# Refining a nanobody against the alkaline shock family protein YloU

Target, alkaline shock family protein YloU (possibly one domain of it): MTDSKHAPERPVPTSVLHDIRYADSVARAARSVPGVVRLQPGVVGLLRQFAAQAWERTTGTQAPDTAGVDVHLTADGHARVDVRIVVDINHQAAEVGAAVHHAATQAITDRPVTARVHIVDIDLEPIPARPPT

Starting nanobody, numbered, like the target, sequentially along the chain shown: QVQLVESGGGLVQVGGSLRLSCVVSGSIDDIRSIGWYRQAPGKRREMVADIGFTGLTLYAGSVKGRFTISRDNAKKTSYLQMNNVKPEDTGVYYCRLNSGRLYWGQGTQVTVSS

Structure prediction before any mutation:
């Protein structure tokens, strides 16, 4: 009597793949906003590693870089989005934040979006010196 | 390596026009935004215009309606068209590239004379 000795392969929950796709769309849009130096990740190590591995197993492709973006799908079908950005000192932070908020809400087209933008740092990068002779 | 070379600066009369160019050379694989920044003597450097990969533009309030930023991806070049210039536009204009890392050009002087 042979019995299945393998645990059934558990399918990756659809919500995990949707969250990653949404976060990728938001991250790409946000980091292309003028005045955003970079996205800044929060403290989310273990769950992000799990999600990345699940993505790669399911899709056969490298997980997209979504650091700095968190997406949560609520029971009523909304996408709650948090984006953490570092803003260039040479831009007005409020304008950059508003542009990122707009970009995040436009990056997800198939459900209502509630977005929050967190300006977590101001980058004070100096003008490069002339090259030495 | 990545280098940014500005050109087109110089002397321009009040109300005149000038076009600045910034050529990106070297290997770069993720252009997120490219923009123009200026610094007058004794003042803090300020953003003038910046354009994102998706085409979104931001302008300083003092230049809206007078300056236009654009880019030519085939030539890896950004342009700043400066129309109806004012004495307040005098300063050193720097090109900046964001690819995840920030790169600055050496700057080009614009001087608006009466």
């Amino acid at each position: 009597m042979t019995d299945s000795k393998h645990a059934p392969e558990r399918p990756v929950p659809t919500s995990v793949l949707h969250d990653i796709r949404y976060a990728d769309s938001v991250a790409r849009a946000a980091r292309s906003v003028p005045g955003v130096v970079r996205l800044q990740p929060g403290v989310v190590g273990l769950l992000r590693q799990f999600a990345a591995q699940a993505w790669e197993r399911t899709t056969g492709t490298q997980a997209p870089d979504t650091a700095g973006v968190d997406v949560h799908l609520t029971a009523d079908g909304h996408a709650r989005v948090d984006v953490r950005i570092v803003v260039d000192i040479n831009h007005q932070a409020a304008e950059v934040g508003a542009a990122v908020h707009h970009a995040a809400t436009q990056a997800i087209t198939d459900r209502p979006v509630t977005a929050r933008v967190h300006i977590v740092d101001i980058d004070l990068e100096p003008i490069p010196a002339r090259p030495p002779t | 390596q990545v280098q940014l070379v500005e050109s087109g600066g110089g002397l321009v009369q009040v109300g005149g026009s000038l076009r600045l160019s910034c050529v990106v050379s070297g290997s770069i694989d993720d252009i997120r935004s490219i923009g123009w920044y200026r610094q007058a003597p004794g003042k803090r450097r300020e953003m003038v215009a910046d354009i994102g990969f998706t085409g979104l533009t931001l302008y300083a309030g003092s230049v809206k309606g007078r300056f236009t930023i654009s880019r030519d991806n085939a030539k890896k070049t950004s342009y700043l068209q400066m129309n109806n210039v004012k004495p307040e536009d005098t300063g050193v204009y720097y090109c900046r590239l964001n690819s995840g890392r920030l790169y600055w050009g050496q700057g080009t002087q614009v001087t608006v004379s009466s």

Every structure and every binding outcome described here is computed by a model; none has been measured.

## 1. Isoleucine 51, asparagine 98 and leucine 102

This variant makes three swaps: isoleucine 51 to alanine in CDR2, and asparagine 98 to glutamine and leucine 102 to glutamine in CDR3. Predicted binding is sharply reduced, so the starting design remains the running best. There, the side chain of Asn98 hydrogen-bonds to the backbone of the target's Val36, Leu102 rests against the target's Val37 and Glu125, and Ile51 only grazes Pro34. The model finds no trustworthy placement for the variant, so its new contacts can't be read. Putting polar glutamine where leucine met Val37 may contribute, but the three swaps can't be separated.

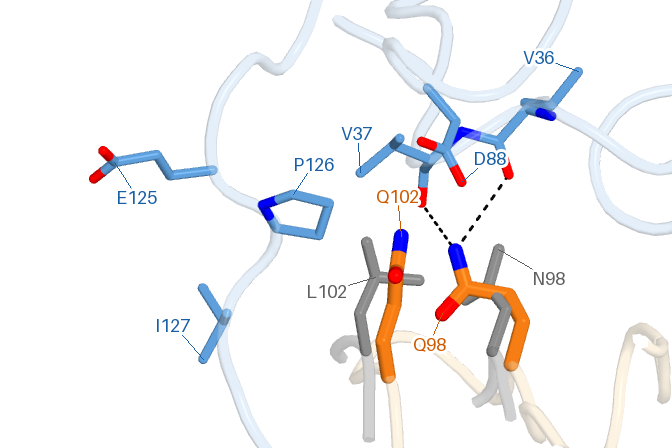
Asparagine 98 to glutamine and leucine 102 to glutamine, with the old side chains in gray, the new ones in orange and target residues including Val36, Val37 and Glu125 in blue. Each close-up shows one of several predicted models, with close polar atoms joined by dashes; the text counts only contacts that most of the models share.

## 2. Serine 33

A single swap in CDR1: serine 33 to threonine. Predicted binding is essentially unchanged, and the running best stays as it was. Ser33 makes only slight contact with the target's Pro34; Thr33 instead rests against the target's Ser32. Elsewhere, the binder's Tyr37 loses its hydrogen bond to the target's His91. The new contact and the lost one may offset each other. Threonine is also only slightly larger than serine and keeps its hydroxyl, so the change is chemically mild.

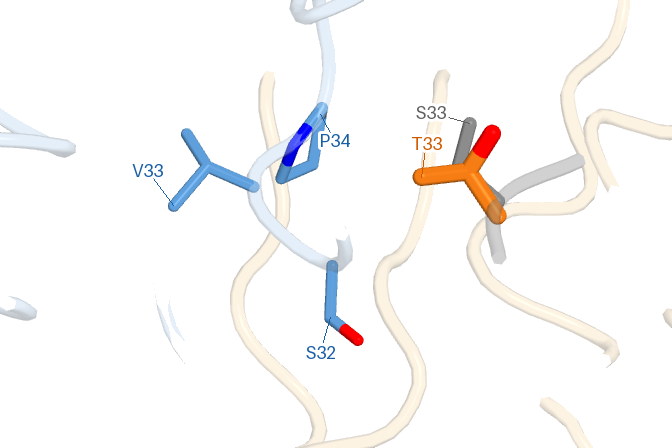
Serine 33 to threonine, beside the target's Ser32, Val33 and Pro34.

## 3. Aspartate 50, glycine 52 and asparagine 98

Here aspartate 50 becomes isoleucine and glycine 52 becomes phenylalanine, both in CDR2, while asparagine 98 in CDR3 becomes glutamine. The variant scores far below the running best, which is kept. In that design Asp50 touches the target's Pro34 and His91 and hydrogen-bonds to His91. Gly52 lies lightly against Ser32 and Pro34, and the Asn98 side chain bonds to the backbone of Val36. No reliable pose emerges for the variant. Isoleucine can't replace aspartate's charge or its hydrogen bond, which is one likely cost, but the swaps came together and none can be blamed alone.

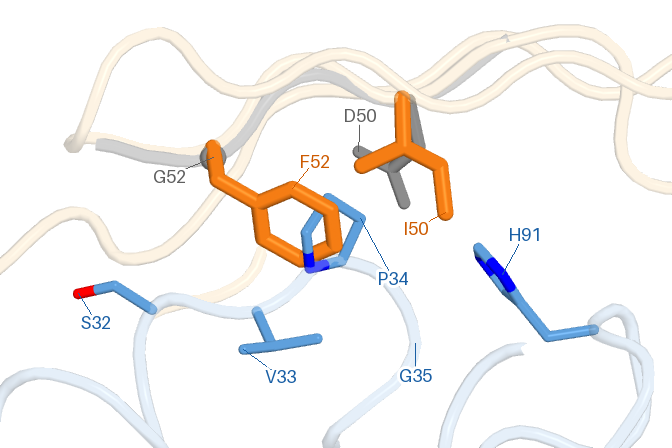
Aspartate 50 to isoleucine and glycine 52 to phenylalanine, laid onto the earlier design's pose near the target's Ser32, Pro34 and His91.

## 4. Glycine 52, leucine 58 and leucine 102

The swaps are glycine 52 to asparagine and leucine 58 to proline in CDR2, with leucine 102 to aspartate in CDR3. Predicted affinity is much lower, and the running best holds. Before the change, Leu58 sits against the target's Pro34, and Leu102 against Val37 and Glu125. The model again can't place the variant with confidence. Aspartate 102 would bring a negative charge towards Glu125, which is also negative, so repulsion is a reasonable suspicion. The other two swaps could matter just as much.

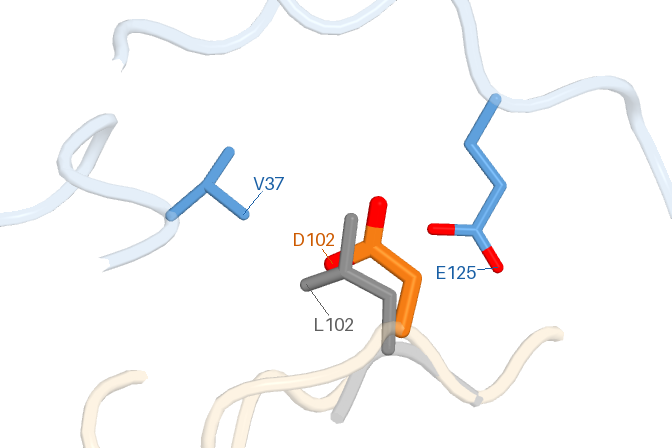
Leucine 102 to aspartate, laid onto the earlier design's pose beside the target's Val37 and Glu125.

## 5. Leucine 56

This variant changes one CDR2 residue, leucine 56 to valine. It is predicted to bind more tightly, and it becomes the running best. Leu56 touches both Val33 and Pro34 of the target, whereas the shorter Val56 keeps only Pro34. The contacts therefore don't explain the gain, since one is lost and none is added. What can be said is that a smaller nonpolar side chain still suits the nonpolar proline.

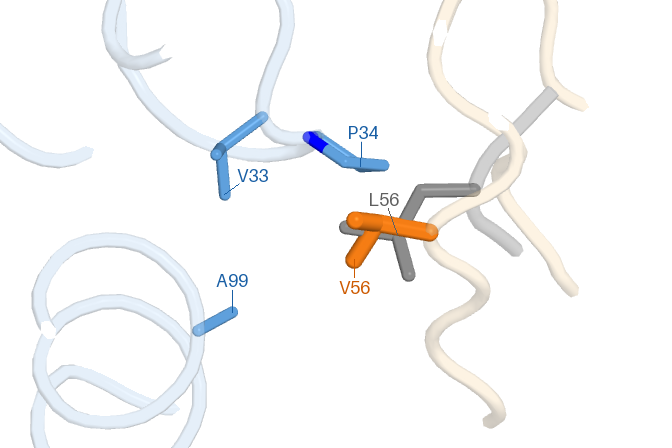
Leucine 56 to valine, near the target's Val33, Pro34 and Ala99.

## 6. Phenylalanine 53

Phenylalanine 53, in CDR2, is swapped to isoleucine. Predicted binding is unchanged within the model's resolution, and the running best isn't replaced. Both side chains do no more than brush the target's Ser32. With so little contact on either side of the swap, exchanging an aromatic ring for a smaller nonpolar group probably has little to act on.

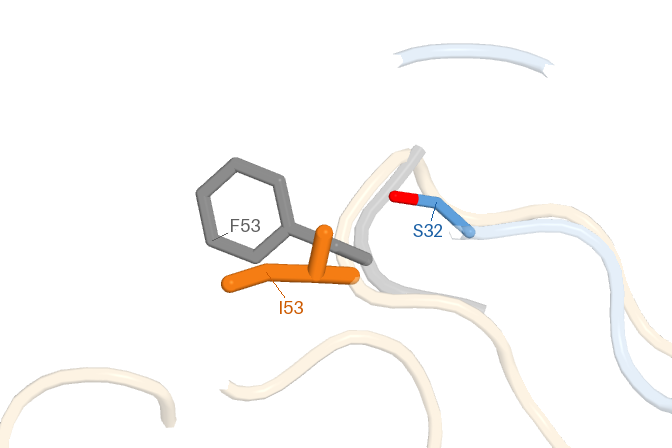
Phenylalanine 53 to isoleucine, beside the target's Ser32.

## 7. Serine 33, phenylalanine 53 and leucine 58

Three swaps go onto the running best together: serine 33 to threonine in CDR1, and phenylalanine 53 to isoleucine and leucine 58 to methionine in CDR2. The variant scores above the running best and takes its place, with all three swaps carried forward. Thr33 has slight contact with the target's Ser32, Val33 and Pro34, and Ile53 still only brushes Ser32. Leu58 met Pro34 and Val96; Met58 keeps both and adds Glu95. Methionine's longer, nonpolar side chain may help it reach further. The first two swaps were each neutral alone in earlier backgrounds, but methionine 58 isn't tested by itself, so the credit stays shared.

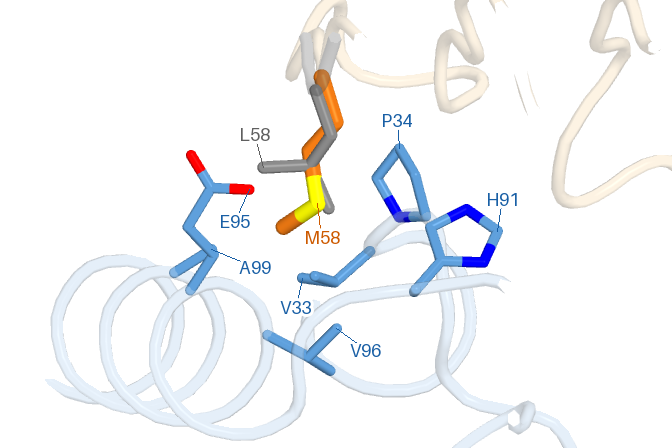
Leucine 58 to methionine, near the target's Pro34, Glu95 and Val96.

## 8. Aspartate 50, methionine 58 and arginine 96

This variant swaps aspartate 50 to serine and methionine 58 to valine in CDR2, plus arginine 96 to histidine in CDR3. It is predicted to bind far more weakly, and the running best stands. Asp50 holds a hydrogen bond to the target's His91, Met58 covers Pro34, Glu95 and Val96, and Arg96 forms a salt bridge with Asp88. The model offers no dependable pose for the replacements. Histidine carries a full positive charge less readily than arginine, so a weaker salt bridge is plausible, though any of the three swaps could be responsible.

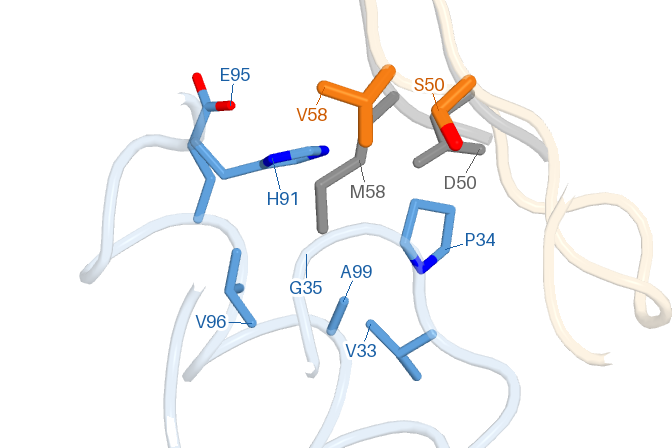
Aspartate 50 to serine and methionine 58 to valine, near the target's Pro34, His91, Glu95 and Val96.

## 9. Leucine 102

One CDR3 swap: leucine 102 to phenylalanine. Predicted affinity is higher, and this variant becomes the running best. In the design it replaces, Leu102 leans on the target's Pro126; Phe102 rests against Val37 instead. The binder's Tyr37 also gains a hydrogen bond to the target's Asp88. Phenylalanine offers a larger nonpolar surface than leucine, which may suit Val37, and the added hydrogen bond may share in the benefit.

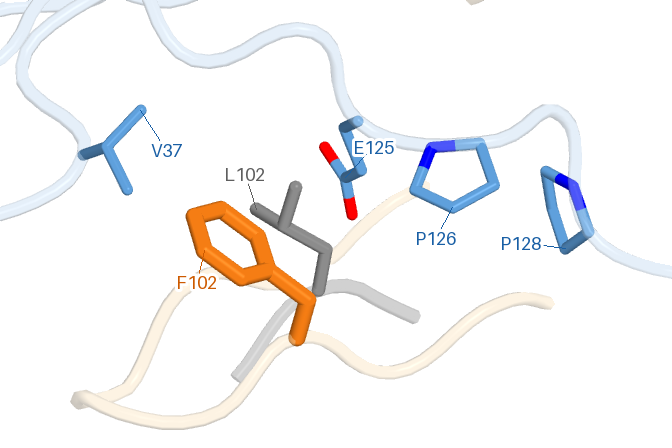
Leucine 102 to phenylalanine, near the target's Val37, Glu125, Pro126 and Pro128.

## 10. Aspartate 50

Aspartate 50 in CDR2 is swapped to tyrosine, with nothing else altered. Predicted binding falls steeply, leaving the running best in place. Asp50 touches the target's Pro34 and hydrogen-bonds to His91, while the tyrosine variant gives no pose that can be trusted. Because this is a single swap, the loss belongs to position 50. Tyrosine can form hydrogen bonds too, but it is much bulkier and lacks aspartate's negative charge, which probably matters beside His91.

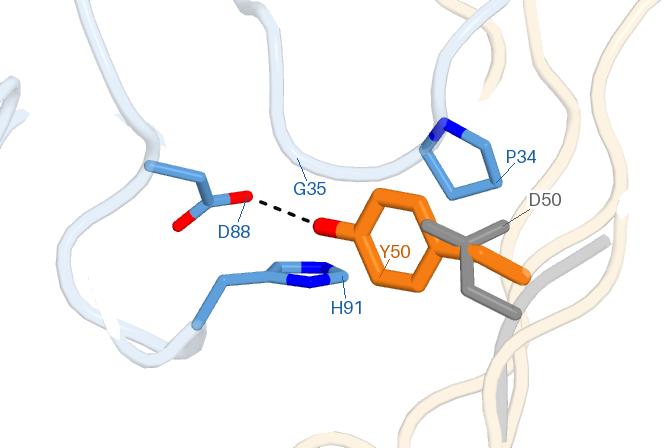
Aspartate 50 to tyrosine, near the target's Pro34, Asp88 and His91.

## 11. Glycine 52

In CDR2, glycine 52 becomes isoleucine. The variant scores far below the running best, which is retained. Gly52 makes only faint contact with the target's Ser32 and Pro34, so little direct contact is at stake. Yet the model no longer settles on a credible pose. Glycine has no side chain, and the likeliest reading is that isoleucine's bulk doesn't fit so close to the target.

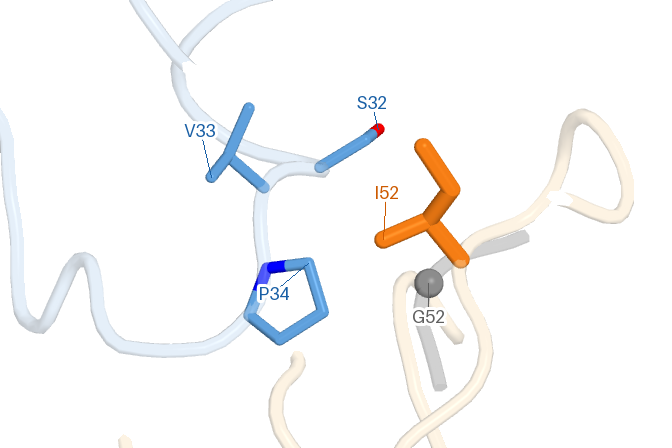
Glycine 52 to isoleucine, beside the target's Ser32, Val33 and Pro34.

## 12. Valine 56

Valine 56, in CDR2, is swapped to lysine. Predicted binding is reduced, though not drastically, and the running best keeps its valine. Both side chains rest against the target's Pro34, so the listed contact survives the swap. Its character changes, however: a charged lysine is a poorer partner for nonpolar proline than valine is, which may account for the drop.

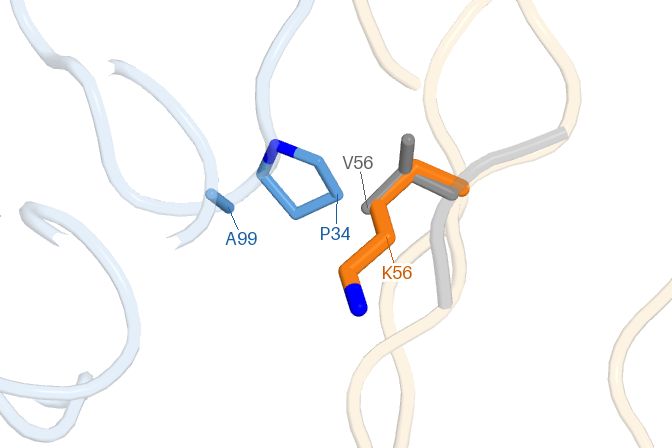
Valine 56 to lysine, near the target's Pro34 and Ala99.

## 13. Glycine 52, valine 56 and arginine 96

The swaps are glycine 52 to tyrosine and valine 56 to isoleucine in CDR2, and arginine 96 to histidine in CDR3. The variant is predicted to bind much more weakly, and the running best is unchanged. It gives up the bare glycine near the target's Ser32 and Pro34, and it puts the salt bridge between Arg96 and Asp88 at risk. No pose is reliable enough to show what replaces them. Tyrosine's bulk at position 52 is a likely problem, given the isoleucine result there, but the share of each swap remains unknown.

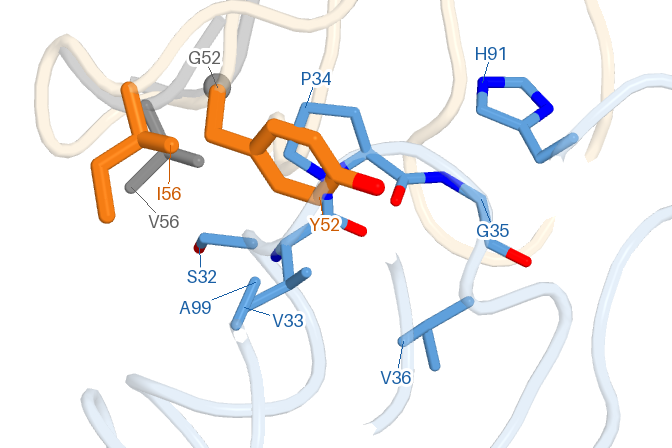
Glycine 52 to tyrosine and valine 56 to isoleucine, laid onto the earlier design's pose near the target's Ser32, Val33 and Pro34.

## 14. Aspartate 50, asparagine 98 and phenylalanine 102

This variant swaps aspartate 50 to valine in CDR2, with asparagine 98 to aspartate and phenylalanine 102 to leucine in CDR3. Predicted affinity is far lower, so the running best survives. Val50 still touches the target's Pro34 but loses the hydrogen bond to His91, and neither Asp98 nor Leu102 keeps a lasting contact. The whole binder shifts: Arg32 leaves the target's Arg31, and Tyr37 trades its hydrogen bond with Asp88 for one with His91. Arg44 also gains contact with Ile89. Valine can't supply aspartate's charge, but the combined swaps hide which one drives the shift.

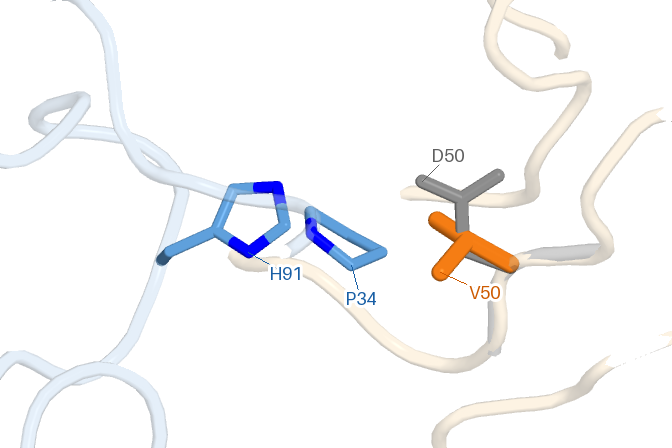
Aspartate 50 to valine, with the old binder laid onto the new pose, near the target's Pro34 and His91.

## 15. Arginine 32

Arginine 32 in CDR1 is swapped to glycine. Predicted binding is sharply reduced, and the running best keeps its arginine. Arg32 lies against the target's Arg31 even though both are positively charged; Gly32 holds no steady contact. Tyr37 also loses its hydrogen bond to the target's Asp88. Removing the entire side chain probably costs more contact than is gained by relieving the like charges.

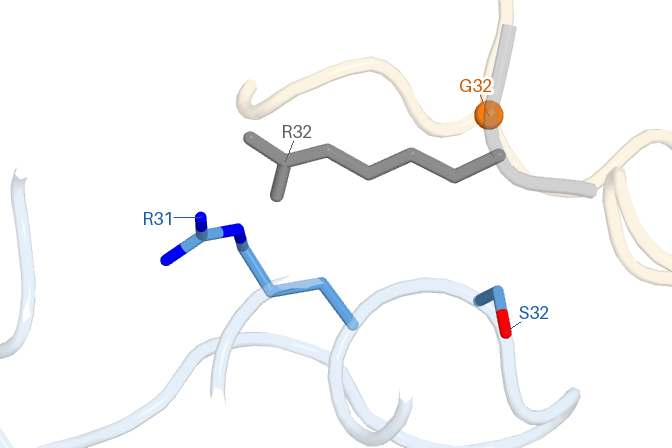
Arginine 32 to glycine, beside the target's Arg31 and Ser32.

## 16. Valine 56 again

Valine 56 in CDR2 becomes isoleucine, this time alone. The variant scores level with the running best, which is kept. Ile56 stays against the target's Pro34, just as Val56 does, although the binder's Trp104 loses its contact with Pro128. The two side chains are both nonpolar and similar in shape, which fits the lack of change.

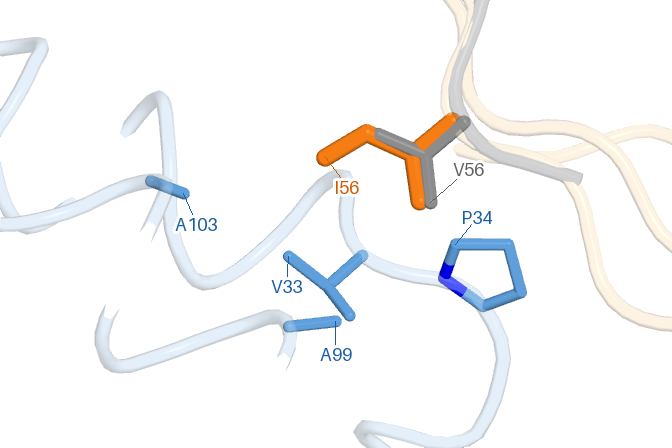
Valine 56 to isoleucine, near the target's Val33, Pro34 and Ala99.

## 17. Glycine 52 again

Glycine 52 in CDR2 is swapped to alanine, the smallest side chain that can be added. Even so, predicted binding drops heavily, and the running best retains glycine. Ala52 presses more firmly on the target's Pro34 than Gly52 does. Meanwhile Tyr37 loses its hydrogen bond to Asp88, and Trp104 its contact with Pro128. The added methyl group may push the binder slightly out of place, trading better contacts for a local one.

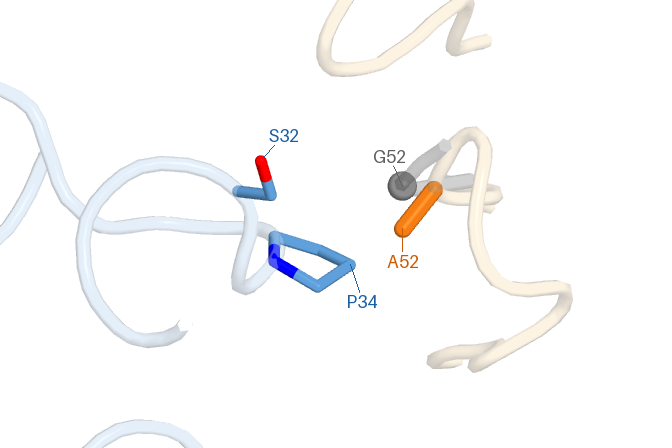
Glycine 52 to alanine, beside the target's Ser32 and Pro34.

## 18. Arginine 32, glycine 52 and valine 56

The swaps are arginine 32 to tryptophan in CDR1, with glycine 52 to serine and valine 56 to isoleucine in CDR2. The variant is predicted to bind far more weakly, and the running best remains. No trustworthy pose is available to show the new contacts. Isoleucine 56 was neutral alone, so suspicion falls on the other two. Serine adds a side chain where even alanine was costly, but tryptophan 32 isn't tested separately.

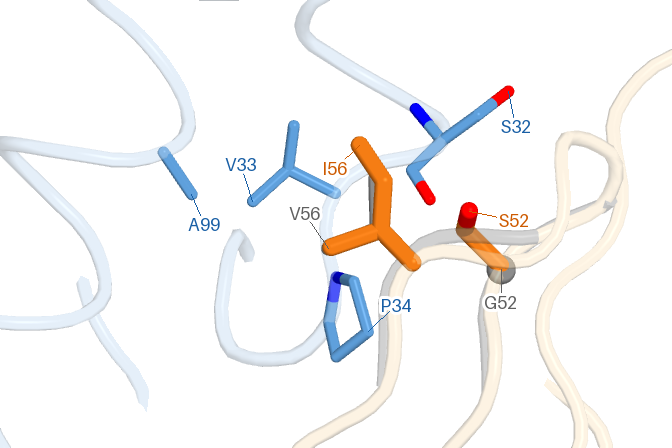
Glycine 52 to serine and valine 56 to isoleucine, laid onto the earlier design's pose near the target's Ser32, Val33 and Pro34.

## The best design

The overall best is the variant that introduced phenylalanine 102. It differs from the start by threonine 33, isoleucine 53, valine 56, methionine 58 and phenylalanine 102, and its predicted binding is far better than the starting design's.

Final nanobody: QVQLVESGGGLVQVGGSLRLSCVVSGSIDDIRTIGWYRQAPGKRREMVADIGITGVTMYAGSVKGRFTISRDNAKKTSYLQMNNVKPEDTGVYYCRLNSGRFYWGQGTQVTVSS

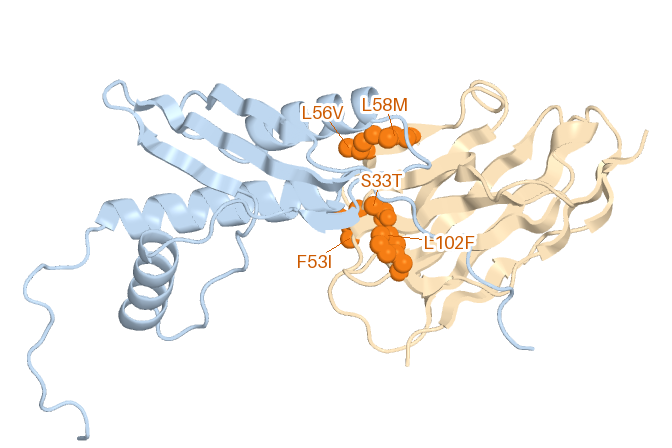
The whole final complex, with the target in pale blue, the binder in pale orange and the side chains that differ from the start as orange spheres.

## What this target wants from a binder

The predictions favor a negative charge at position 50, facing the target's His91: tyrosine fails there alone, and isoleucine, serine and valine fail in combinations. They favor a bare glycine at 52, next to Ser32 and Pro34, where every side chain tried goes with a large loss, including isoleucine and alanine on their own.

Around Pro34, position 56 suits a compact nonpolar residue. Valine and isoleucine score alike, while lysine is worse. Methionine at 58 fits an improved design, though its own share is unproven. At 102, phenylalanine is favored over leucine against Val37; glutamine and aspartate appear only in failed combinations.

Arginine 32 is worth keeping despite its like-charged neighbor, Arg31. Arg96, paired with Asp88, and Asn98, near Val36, are also sensible to keep, but with less certainty, since their replacements were only ever tried alongside other swaps. Positions 33 and 53 tolerate the mild changes tried.

The things to avoid, then, are added bulk at 52, lost charge at 50 and a charged side chain against Pro34 at 56.